Biochemist: A tyrosine beside a proline, on a loop among glutamate-rich helices, marks this site on a carboxymuconolactone decarboxylase-like domain-containing protein.

The target sequence is: MQTRMNYYQVHPTVYKQMMQLETFIKEQGLDPVLYELIKIRASQINGCAFCLDMHTRDLRKMGESEERIALLSVWRETPYYTEAEKAVLHLTEVVTQVAQHGVPQDVYDRVLQYFSEKEYMDIIMAINIINSWNRIAISTGMFPGCKG

The starting 72-residue minibinder is: MDPRYGFSSAREIRRMIEATQADVAEAEAYRRFYGPGNESINLALKKARARLARLQKAHVIREREERERGLQ

The two are predicted to dock like this:
């Protein structure tokens, strides 16, 4: 099984720009566990197997329980996430599918109960970054374990 | 200062403390209902308590800074 294109070999500057965004978001102090939850949820919605495999492994290495990893796709139906985490997961879903309904006011208001306006923008950028990675991976045919 | 809160006012941090206190109370209720052996509920409670502790620490620092600027 091969990728459609090895974008890193074809255009390594793309990777460089994406890594600058990763550095930016890390410098904002976003909770690393919360970031992995965002990345996994967006990857589930977009169907990005490469990103999903990577970030579920990363979350597991952080010591998260198997239930918090395995049940993330149905987070609403579990007591396994904090209300702050649930607010962000809901935002992740609506922003990933932003063309369907925008970002409803109640979703925005819920996040502001737990996070500042500055943190809201950090979360938006985190969602944008993983969606961009998902699009790169899917459009170039990346799969778990591929070299590029 | 925890970089997560480096741009938050003391008032913003206090709001987040209040919301997180409610979150901790809800998680404690789940733990009472499901018992102390559920790893996933215990982890969720641990994370809510850790967030509360971080916010409380940031609030003390930010409140002092704002008071010192107001005295100048």
């Amino acid at each position: 099984m091969q990728t459609r294109m090895n974008y890193y070999q074809v255009h390594p500057t793309v990777y460089k720009q994406m890594m600058q965004l990763e550095t930016f978001i890390k410098e904002q102090g976003l909770d690393p566990v919360l970031y992995e939850l965002i990345k996994i949820r967006a990857s589930q919605i977009n169907g990005c197997a490469f990103c999903l495999d990577m970030h579920t492994r990363d979350l597991r290495k952080m010591g998260e329980s198997e239930e918090r990893i395995a049940l993330l796709s149905v987070w609403r139906e579990t007591p396994y996430y904090t209300e702050a985490e649930k607010a962000v997961l809901h935002l992740t879903e609506v922003v990933t599918q932003v063309a369907q309904h925008g970002v409803p006011q109640d979703v925005y208001d819920r996040v502001l109960q737990y996070f500042s306006e500055k943190e809201y923008m950090d979360i938006i950028m985190a969602i944008n970054i993983i969606n961009s990675w998902n699009r790169i991976a899917i459009s170039t045919g990346m799969f778990p374990g591929c070299k590029g | 200062m925890d970089p997560r809160y480096g741009f938050s006012s003391a008032r913003e941090i206090r709001r987040m403390i209040e919301a997180t206190q409610a979150d901790v109370a809800e998680a404690e209720a789940y733990r009472r209902f499901y018992g102390p052996g559920n790893e996933s509920i215990n982890l969720a409670l641990k994370k809510a308590r850790a967030r509360l502790a971080r916010l409380q620490k940031a609030h003390v620092i930010r409140e002092r800074e704002e008071r010192e600027r107001g005295l100048q």

Structural biologist: Structures and binding changes alike are computed by a model that judges each variant's interface, not measured. Each step makes substitutions in the parent, the best binder design so far.

Biochemist: First comes p.Ile41Val+p.Ala48Arg. In the binder's second helix, Ile41 rests on target Pro79 and Tyr80, and Ala48 grazes target Thr82. Would the variant be predicted to bind any differently from the parent?

Structural biologist: Yes, far more weakly. The model cannot place it reliably, so there are no new contacts to read. Valine may lose reach, or arginine may crowd the loop. The parent stays.

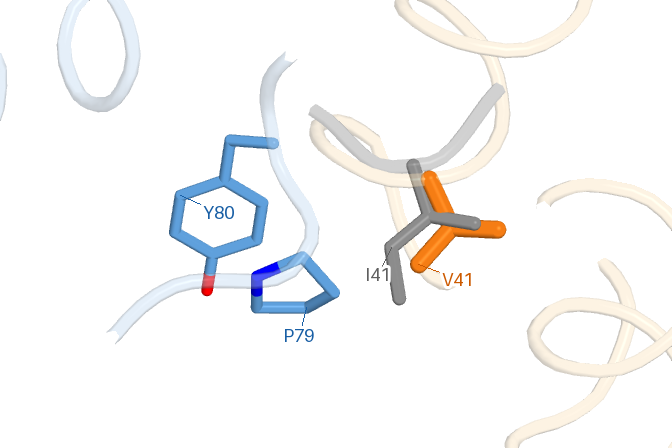
Substitution p.Ile41Val with target Pro79 and Tyr80; close-ups show the old side chain gray, the new one orange and target residues blue. Throughout, dashed lines are the polar contacts of just the one model drawn; a bond that most other predictions lack is treated as absent in the text.

Biochemist: In p.Arg4Ile+p.Arg15Gln, the binder's loop residue Arg4 lies against target Gly29, while Arg15, in the first helix, brushes target Leu112 and Gln113. Can you tell me whether this improves or worsens predicted binding?

Structural biologist: It worsens it greatly, leaving no dependable pose. Losing two positive charges could matter against an acidic surface, though their effects can't be separated.

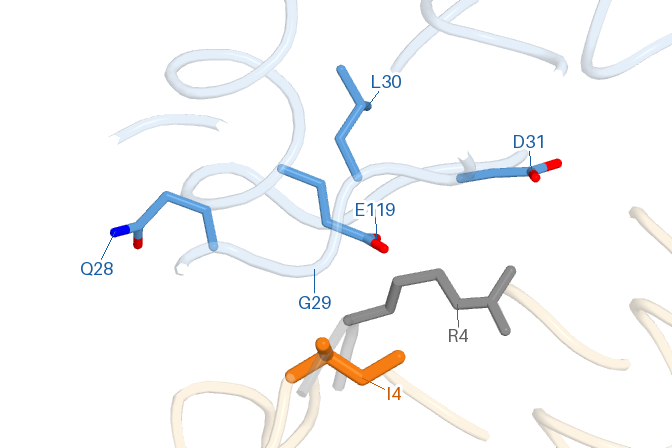
Substitution p.Arg4Ile with target Gln28, Gly29 and Glu119.

Biochemist: Binder Ser40 hydrogen-bonds to target Ser65 and Glu67 and touches Tyr80; Ala48 skims target Thr82. Does p.Ser40Tyr+p.Ala48Gln make this a weaker binder in the model?

Structural biologist: Yes, much weaker, with its position uncertain. Tyrosine probably cannot fit where serine's short side chain makes those bonds, although glutamine may contribute.

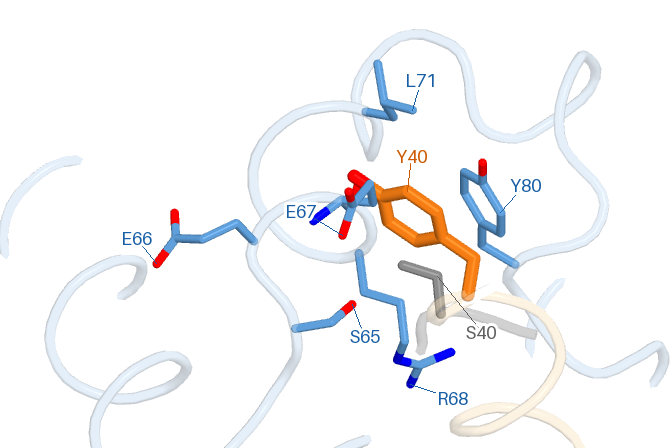
Substitution p.Ser40Tyr with target Ser65, Glu67 and Tyr80.

Biochemist: Next is p.Leu43Asp+p.Arg54Tyr, both in the second helix. Leu43 sits against target Glu64, Ser65 and Arg68, and Arg54 has no consistent partner. Is this a predicted upgrade over the parent?

Structural biologist: No, a steep downgrade, without a credible complex. Leucine may cover the nonpolar stems of those side chains, which a charged replacement would do poorly. Tyrosine's share is unknown.

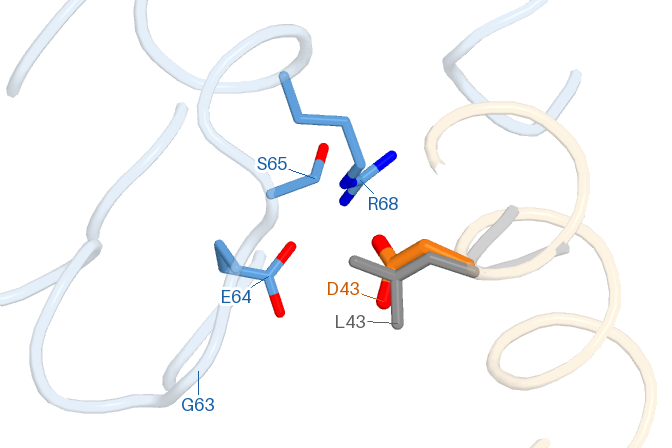
Substitution p.Leu43Asp with target Glu64, Ser65 and Arg68.

Biochemist: Binder Phe7, in the opening loop, makes no lasting target contact, and Ala44, in the second helix, just reaches target Tyr80 and Thr82. Would p.Phe7Gln+p.Ala44Leu change predicted binding?

Structural biologist: Yes, it becomes far weaker, and the docking is unreliable. Leucine may be too large so near the target loop, or phenylalanine may support the binder's own fold.

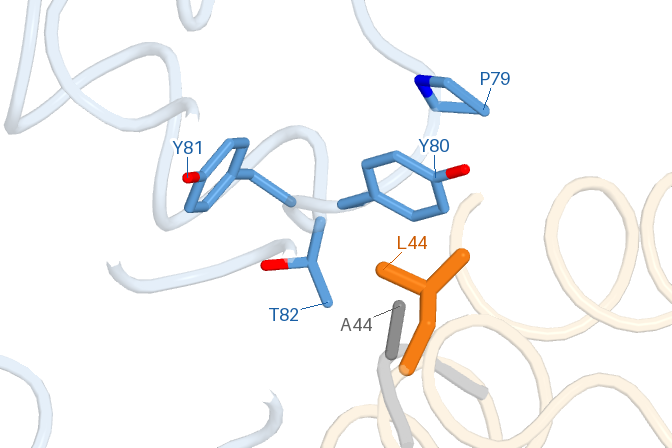
Substitution p.Ala44Leu with target Pro79, Tyr80, Tyr81 and Thr82.

Biochemist: Now p.Leu43Lys alone replaces the leucine lying on target Glu64, Ser65 and Arg68. Does modelled binding improve or worsen?

Structural biologist: It worsens sharply, with no trustworthy pose. This substitution suffices by itself. Since the aspartate variant also fares badly, I infer that nonpolar packing suits this position better than either charge.

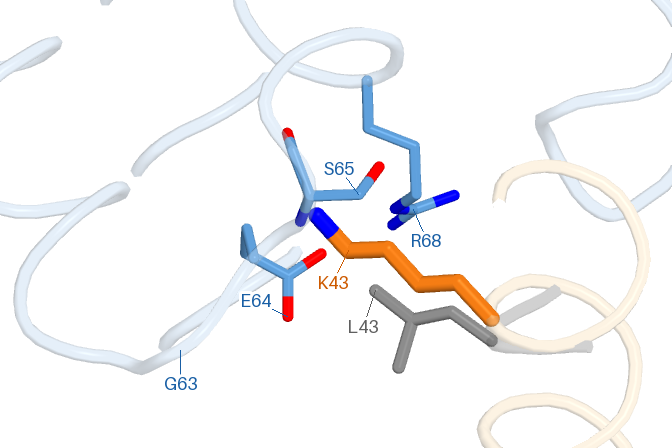
Substitution p.Leu43Lys with target Glu64, Ser65 and Arg68.

Biochemist: Take p.Arg4Leu+p.Ala19Ser. Arg4 meets target Gly29, and Ala19, in the first helix, nestles against target Gln113 and Tyr114. Is the binder expected to be weaker?

Structural biologist: Yes, far weaker, and the model finds no convincing placement. Both variants with a hydrophobic residue at binder position 4 suffer, but each has a second substitution. Here serine might disturb a snug nonpolar contact.

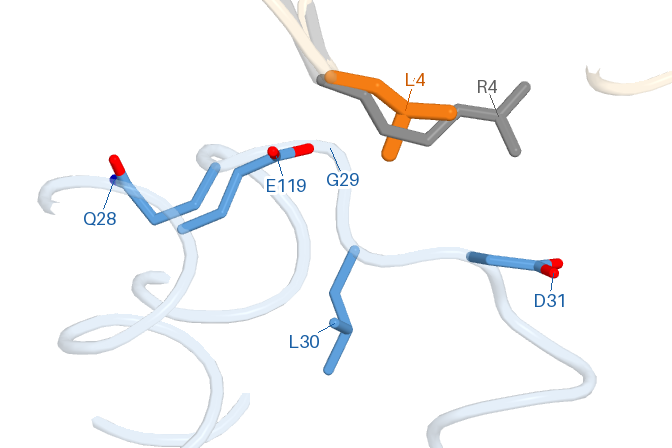
Substitution p.Arg4Leu with target Gln28, Gly29 and Glu119.

Biochemist: On its own, p.Ile41Ala shortens the side chain resting on target Pro79 and Tyr80. Is that an upgrade for predicted binding?

Structural biologist: No, a large downgrade, with no settled pose. Isoleucine's bulk probably fills the space against those rings, which would also fit the earlier valine result.

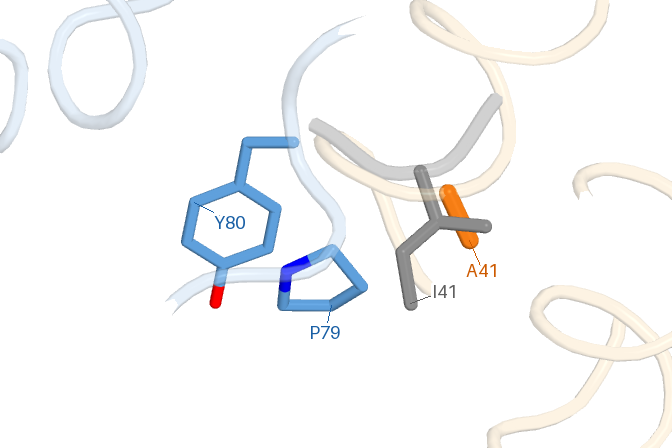
Substitution p.Ile41Ala with target Pro79 and Tyr80.

Biochemist: Binder Glu12, in the first helix, grazes target Glu117. Lys47, in the second, forms a salt bridge with target Glu64 and lies against the like-charged Arg68. Would p.Glu12Arg+p.Lys47Leu be predicted to bind differently?

Structural biologist: Yes, much more weakly, and its placement is doubtful. Leucine cannot form the salt bridge, which may outweigh any relief from repulsion, but the arginine could also be responsible.

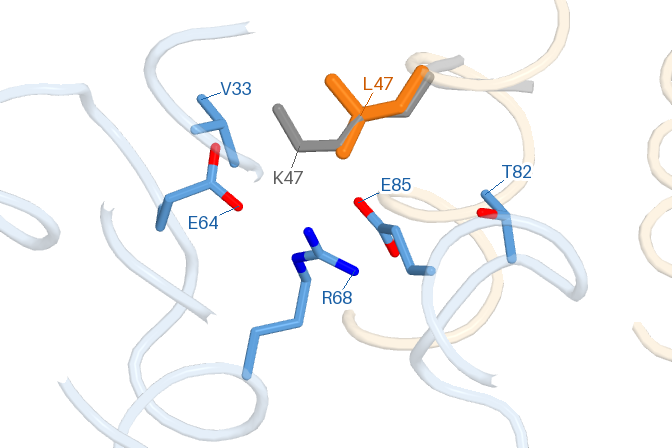
Substitution p.Lys47Leu with target Val33, Glu64 and Arg68.

Biochemist: In p.Asn38His+p.Glu39Arg, Asn38, in the loop between the binder's helices, brushes target Tyr80, and Glu39, starting the second helix, touches target Ser65. Does this improve or worsen predicted binding?

Structural biologist: It improves it, and this variant becomes the parent. His38 packs against Tyr80, while Arg39 keeps the Ser65 contact and hydrogen-bonds to the backbone of target Gly63 and Glu64. A ring offers tyrosine more surface, and arginine donates hydrogen bonds that glutamate cannot, in an acidic neighbourhood. Either or both could explain the gain.

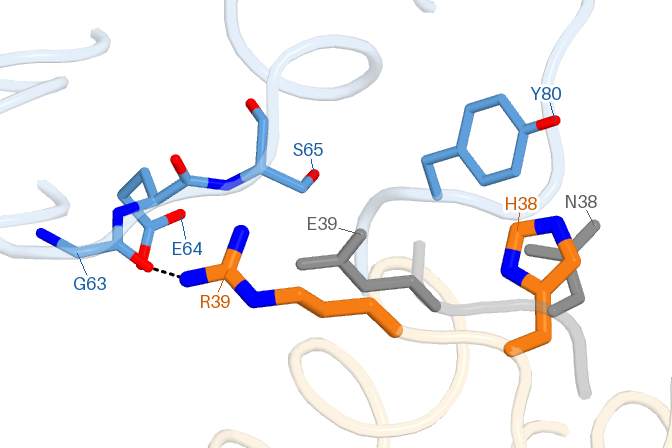
Substitutions p.Asn38His+p.Glu39Arg with target Gly63, Glu64, Ser65 and Tyr80.

Biochemist: In the binder's opening loop, Pro3 lightly touches target Gln28 and Lys118, and Ser8 skims target Ser116. Does p.Pro3Phe+p.Ser8Ile weaken modelled binding?

Structural biologist: Yes, severely, leaving no reliable complex. Such faint contacts don't explain it; the larger side chains may reshape the loop.

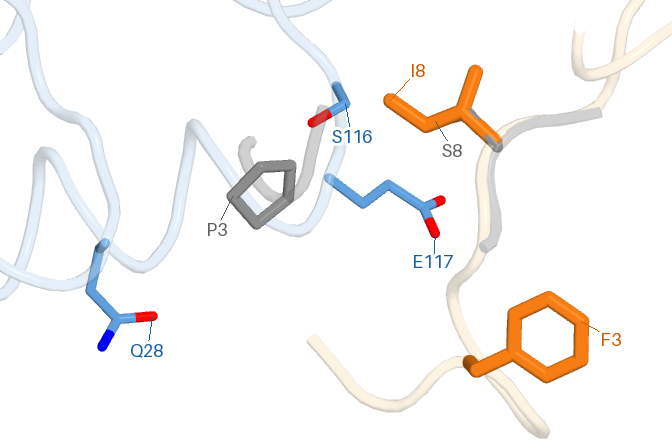
Substitutions p.Pro3Phe+p.Ser8Ile with target Gln28, Ser116 and Glu117.

Biochemist: Then p.Pro3Ala+p.Tyr5Phe alters that same proline, near target Gln28 and Lys118, along with Tyr5, which leans on target Glu119. Is it a predicted upgrade?

Structural biologist: No, a major downgrade, and the pose is uncertain. The loop loses both proline's rigidity and tyrosine's hydroxyl, and this pair cannot tell us which matters.

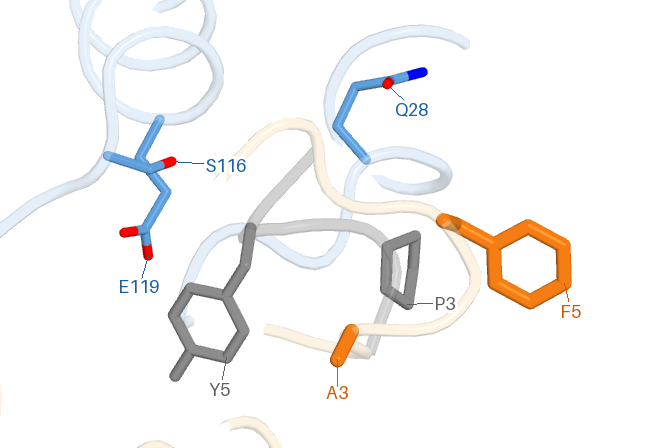
Substitutions p.Pro3Ala+p.Tyr5Phe with target Gln28, Ser116 and Glu119.

Biochemist: Binder Ala19 sits against target Gln113 and Tyr114. Arg51, in the second helix, hydrogen-bonds to the Tyr114 backbone and lies on target Phe115. Would p.Ala19Met+p.Arg51Phe shift predicted binding?

Structural biologist: Yes, it is far weaker, with no clear docking. Phenylalanine's side chain cannot make that hydrogen bond. Binder position 19 may also favor alanine, given the serine variant, though neither replacement appears alone.

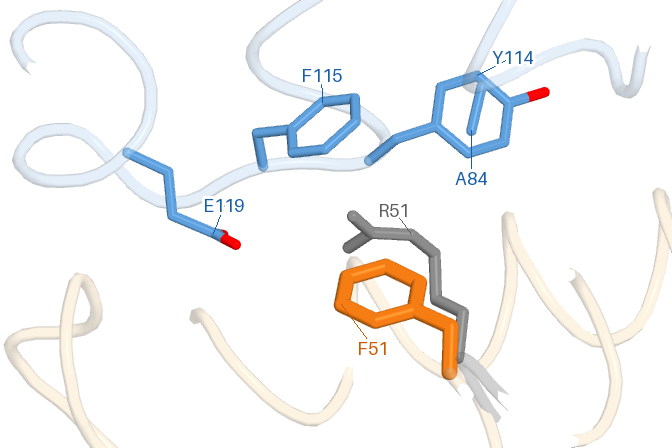
Substitution p.Arg51Phe with target Tyr114, Phe115 and Glu119.

Biochemist: By itself, p.Tyr5Phe removes the hydroxyl from the ring beside target Glu119. Can you tell me whether predicted binding improves or worsens?

Structural biologist: It worsens greatly, again without a dependable pose. This could account for the earlier pair without involving proline. The contacts don't explain why, since tyrosine shows no hydrogen bond to the target; perhaps its hydroxyl steadies the binder's loop.

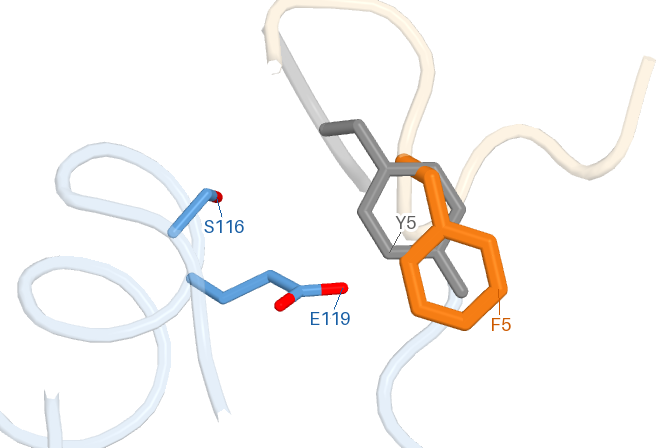
Substitution p.Tyr5Phe with target Ser116 and Glu119.

Biochemist: Along the first helix, Met16 lies across target Tyr114, Phe115 and Ser116, and Tyr30 rests on target Pro79. Does p.Met16Glu+p.Tyr30Phe give a weaker binder in the model?

Structural biologist: Yes, much weaker, and it cannot be positioned with confidence. Burying a charge against the aromatic patch is plausibly costly, though the lost hydroxyl may matter too.

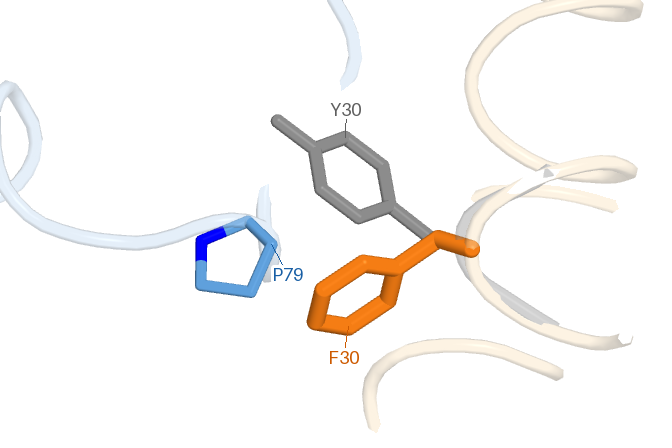
Substitution p.Tyr30Phe with target Pro79.

Biochemist: Consider p.Glu26Gln+p.Ala44Ser. Glu26, in the first helix, sits near the like-charged target Glu83, and Ala44 grazes target Arg68, Tyr80 and Thr82. Is this a predicted upgrade over the parent?

Structural biologist: Yes, it's an upgrade, and it becomes the parent. Gln26 hydrogen-bonds to Glu83, and Ser44 to Arg68 and the Tyr80 backbone. The amide likely turns repulsion into attraction, while serine adds a polar group where leucine may have been too bulky. Neither can take sole credit.

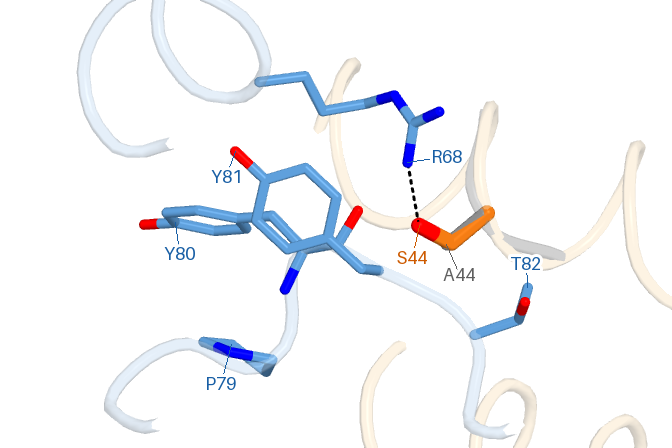
Substitution p.Ala44Ser with target Arg68, Pro79, Tyr80 and Thr82.

Biochemist: In the opening loop, p.Gly6Ala replaces a glycine that just reaches target Lys118. Would it be predicted to bind any differently from the parent?

Structural biologist: Yes, more strongly, so it is kept. Ala6 has no consistent target contact, so contacts don't explain the gain. Alanine may restrict the loop's flexibility.

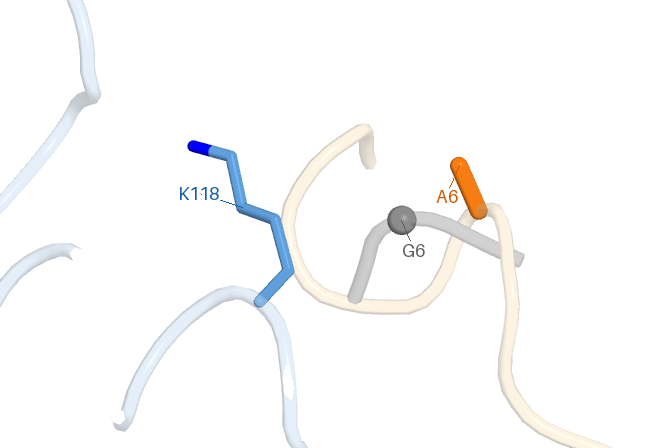
Substitution p.Gly6Ala with target Lys118.

Biochemist: Which design is best overall?

Structural biologist: The one carrying p.Gly6Ala+p.Glu26Gln+p.Asn38His+p.Glu39Arg+p.Ala44Ser. It is predicted to bind far better than the starting design, with a confidently modelled interface.

Its sequence is: MDPRYAFSSAREIRRMIEATQADVAQAEAYRRFYGPGHRSINLSLKKARARLARLQKAHVIREREERERGLQ

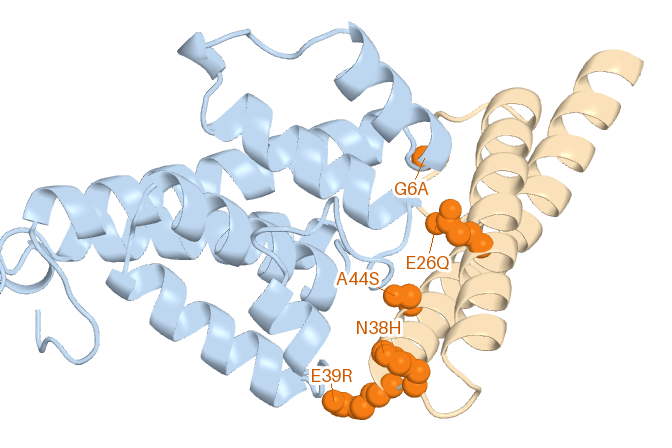
The final complex, with the target pale blue, the binder pale orange and side chains differing from the start as orange spheres.

Biochemist: What does this target want from a binder?

Structural biologist: The predictions favor covering target Pro79 and Tyr80 with a full-sized hydrophobic residue, Ile41, flanked by the binder's Tyr30, Tyr34 and His38. Around target Gly63 to Arg68, they favor nonpolar Leu43, small hydrogen-bonding Ser40 and Ser44, and positive Arg39 and Lys47. Target Glu83 takes a neutral donor, Gln26, while binder Asp23 bonds to the backbone there.

At target Tyr114 and Phe115, they favor nonpolar Met16 and small Ala19, with Arg51 bonding to the backbone and forming a salt bridge with target Glu119. In the binder's opening loop, they favor Tyr5, Ala6 and probably Arg4, which hydrogen-bonds to the backbone of target Gly29.

The clearest things to avoid, each isolated by a single substitution, are alanine at binder position 41, lysine at 43 and phenylalanine at 5. Paired substitutions also argue, less firmly, against bulk at 40, 44 or 48, a charge at 16, and hydrophobic replacements for Arg4, Lys47 or Arg51.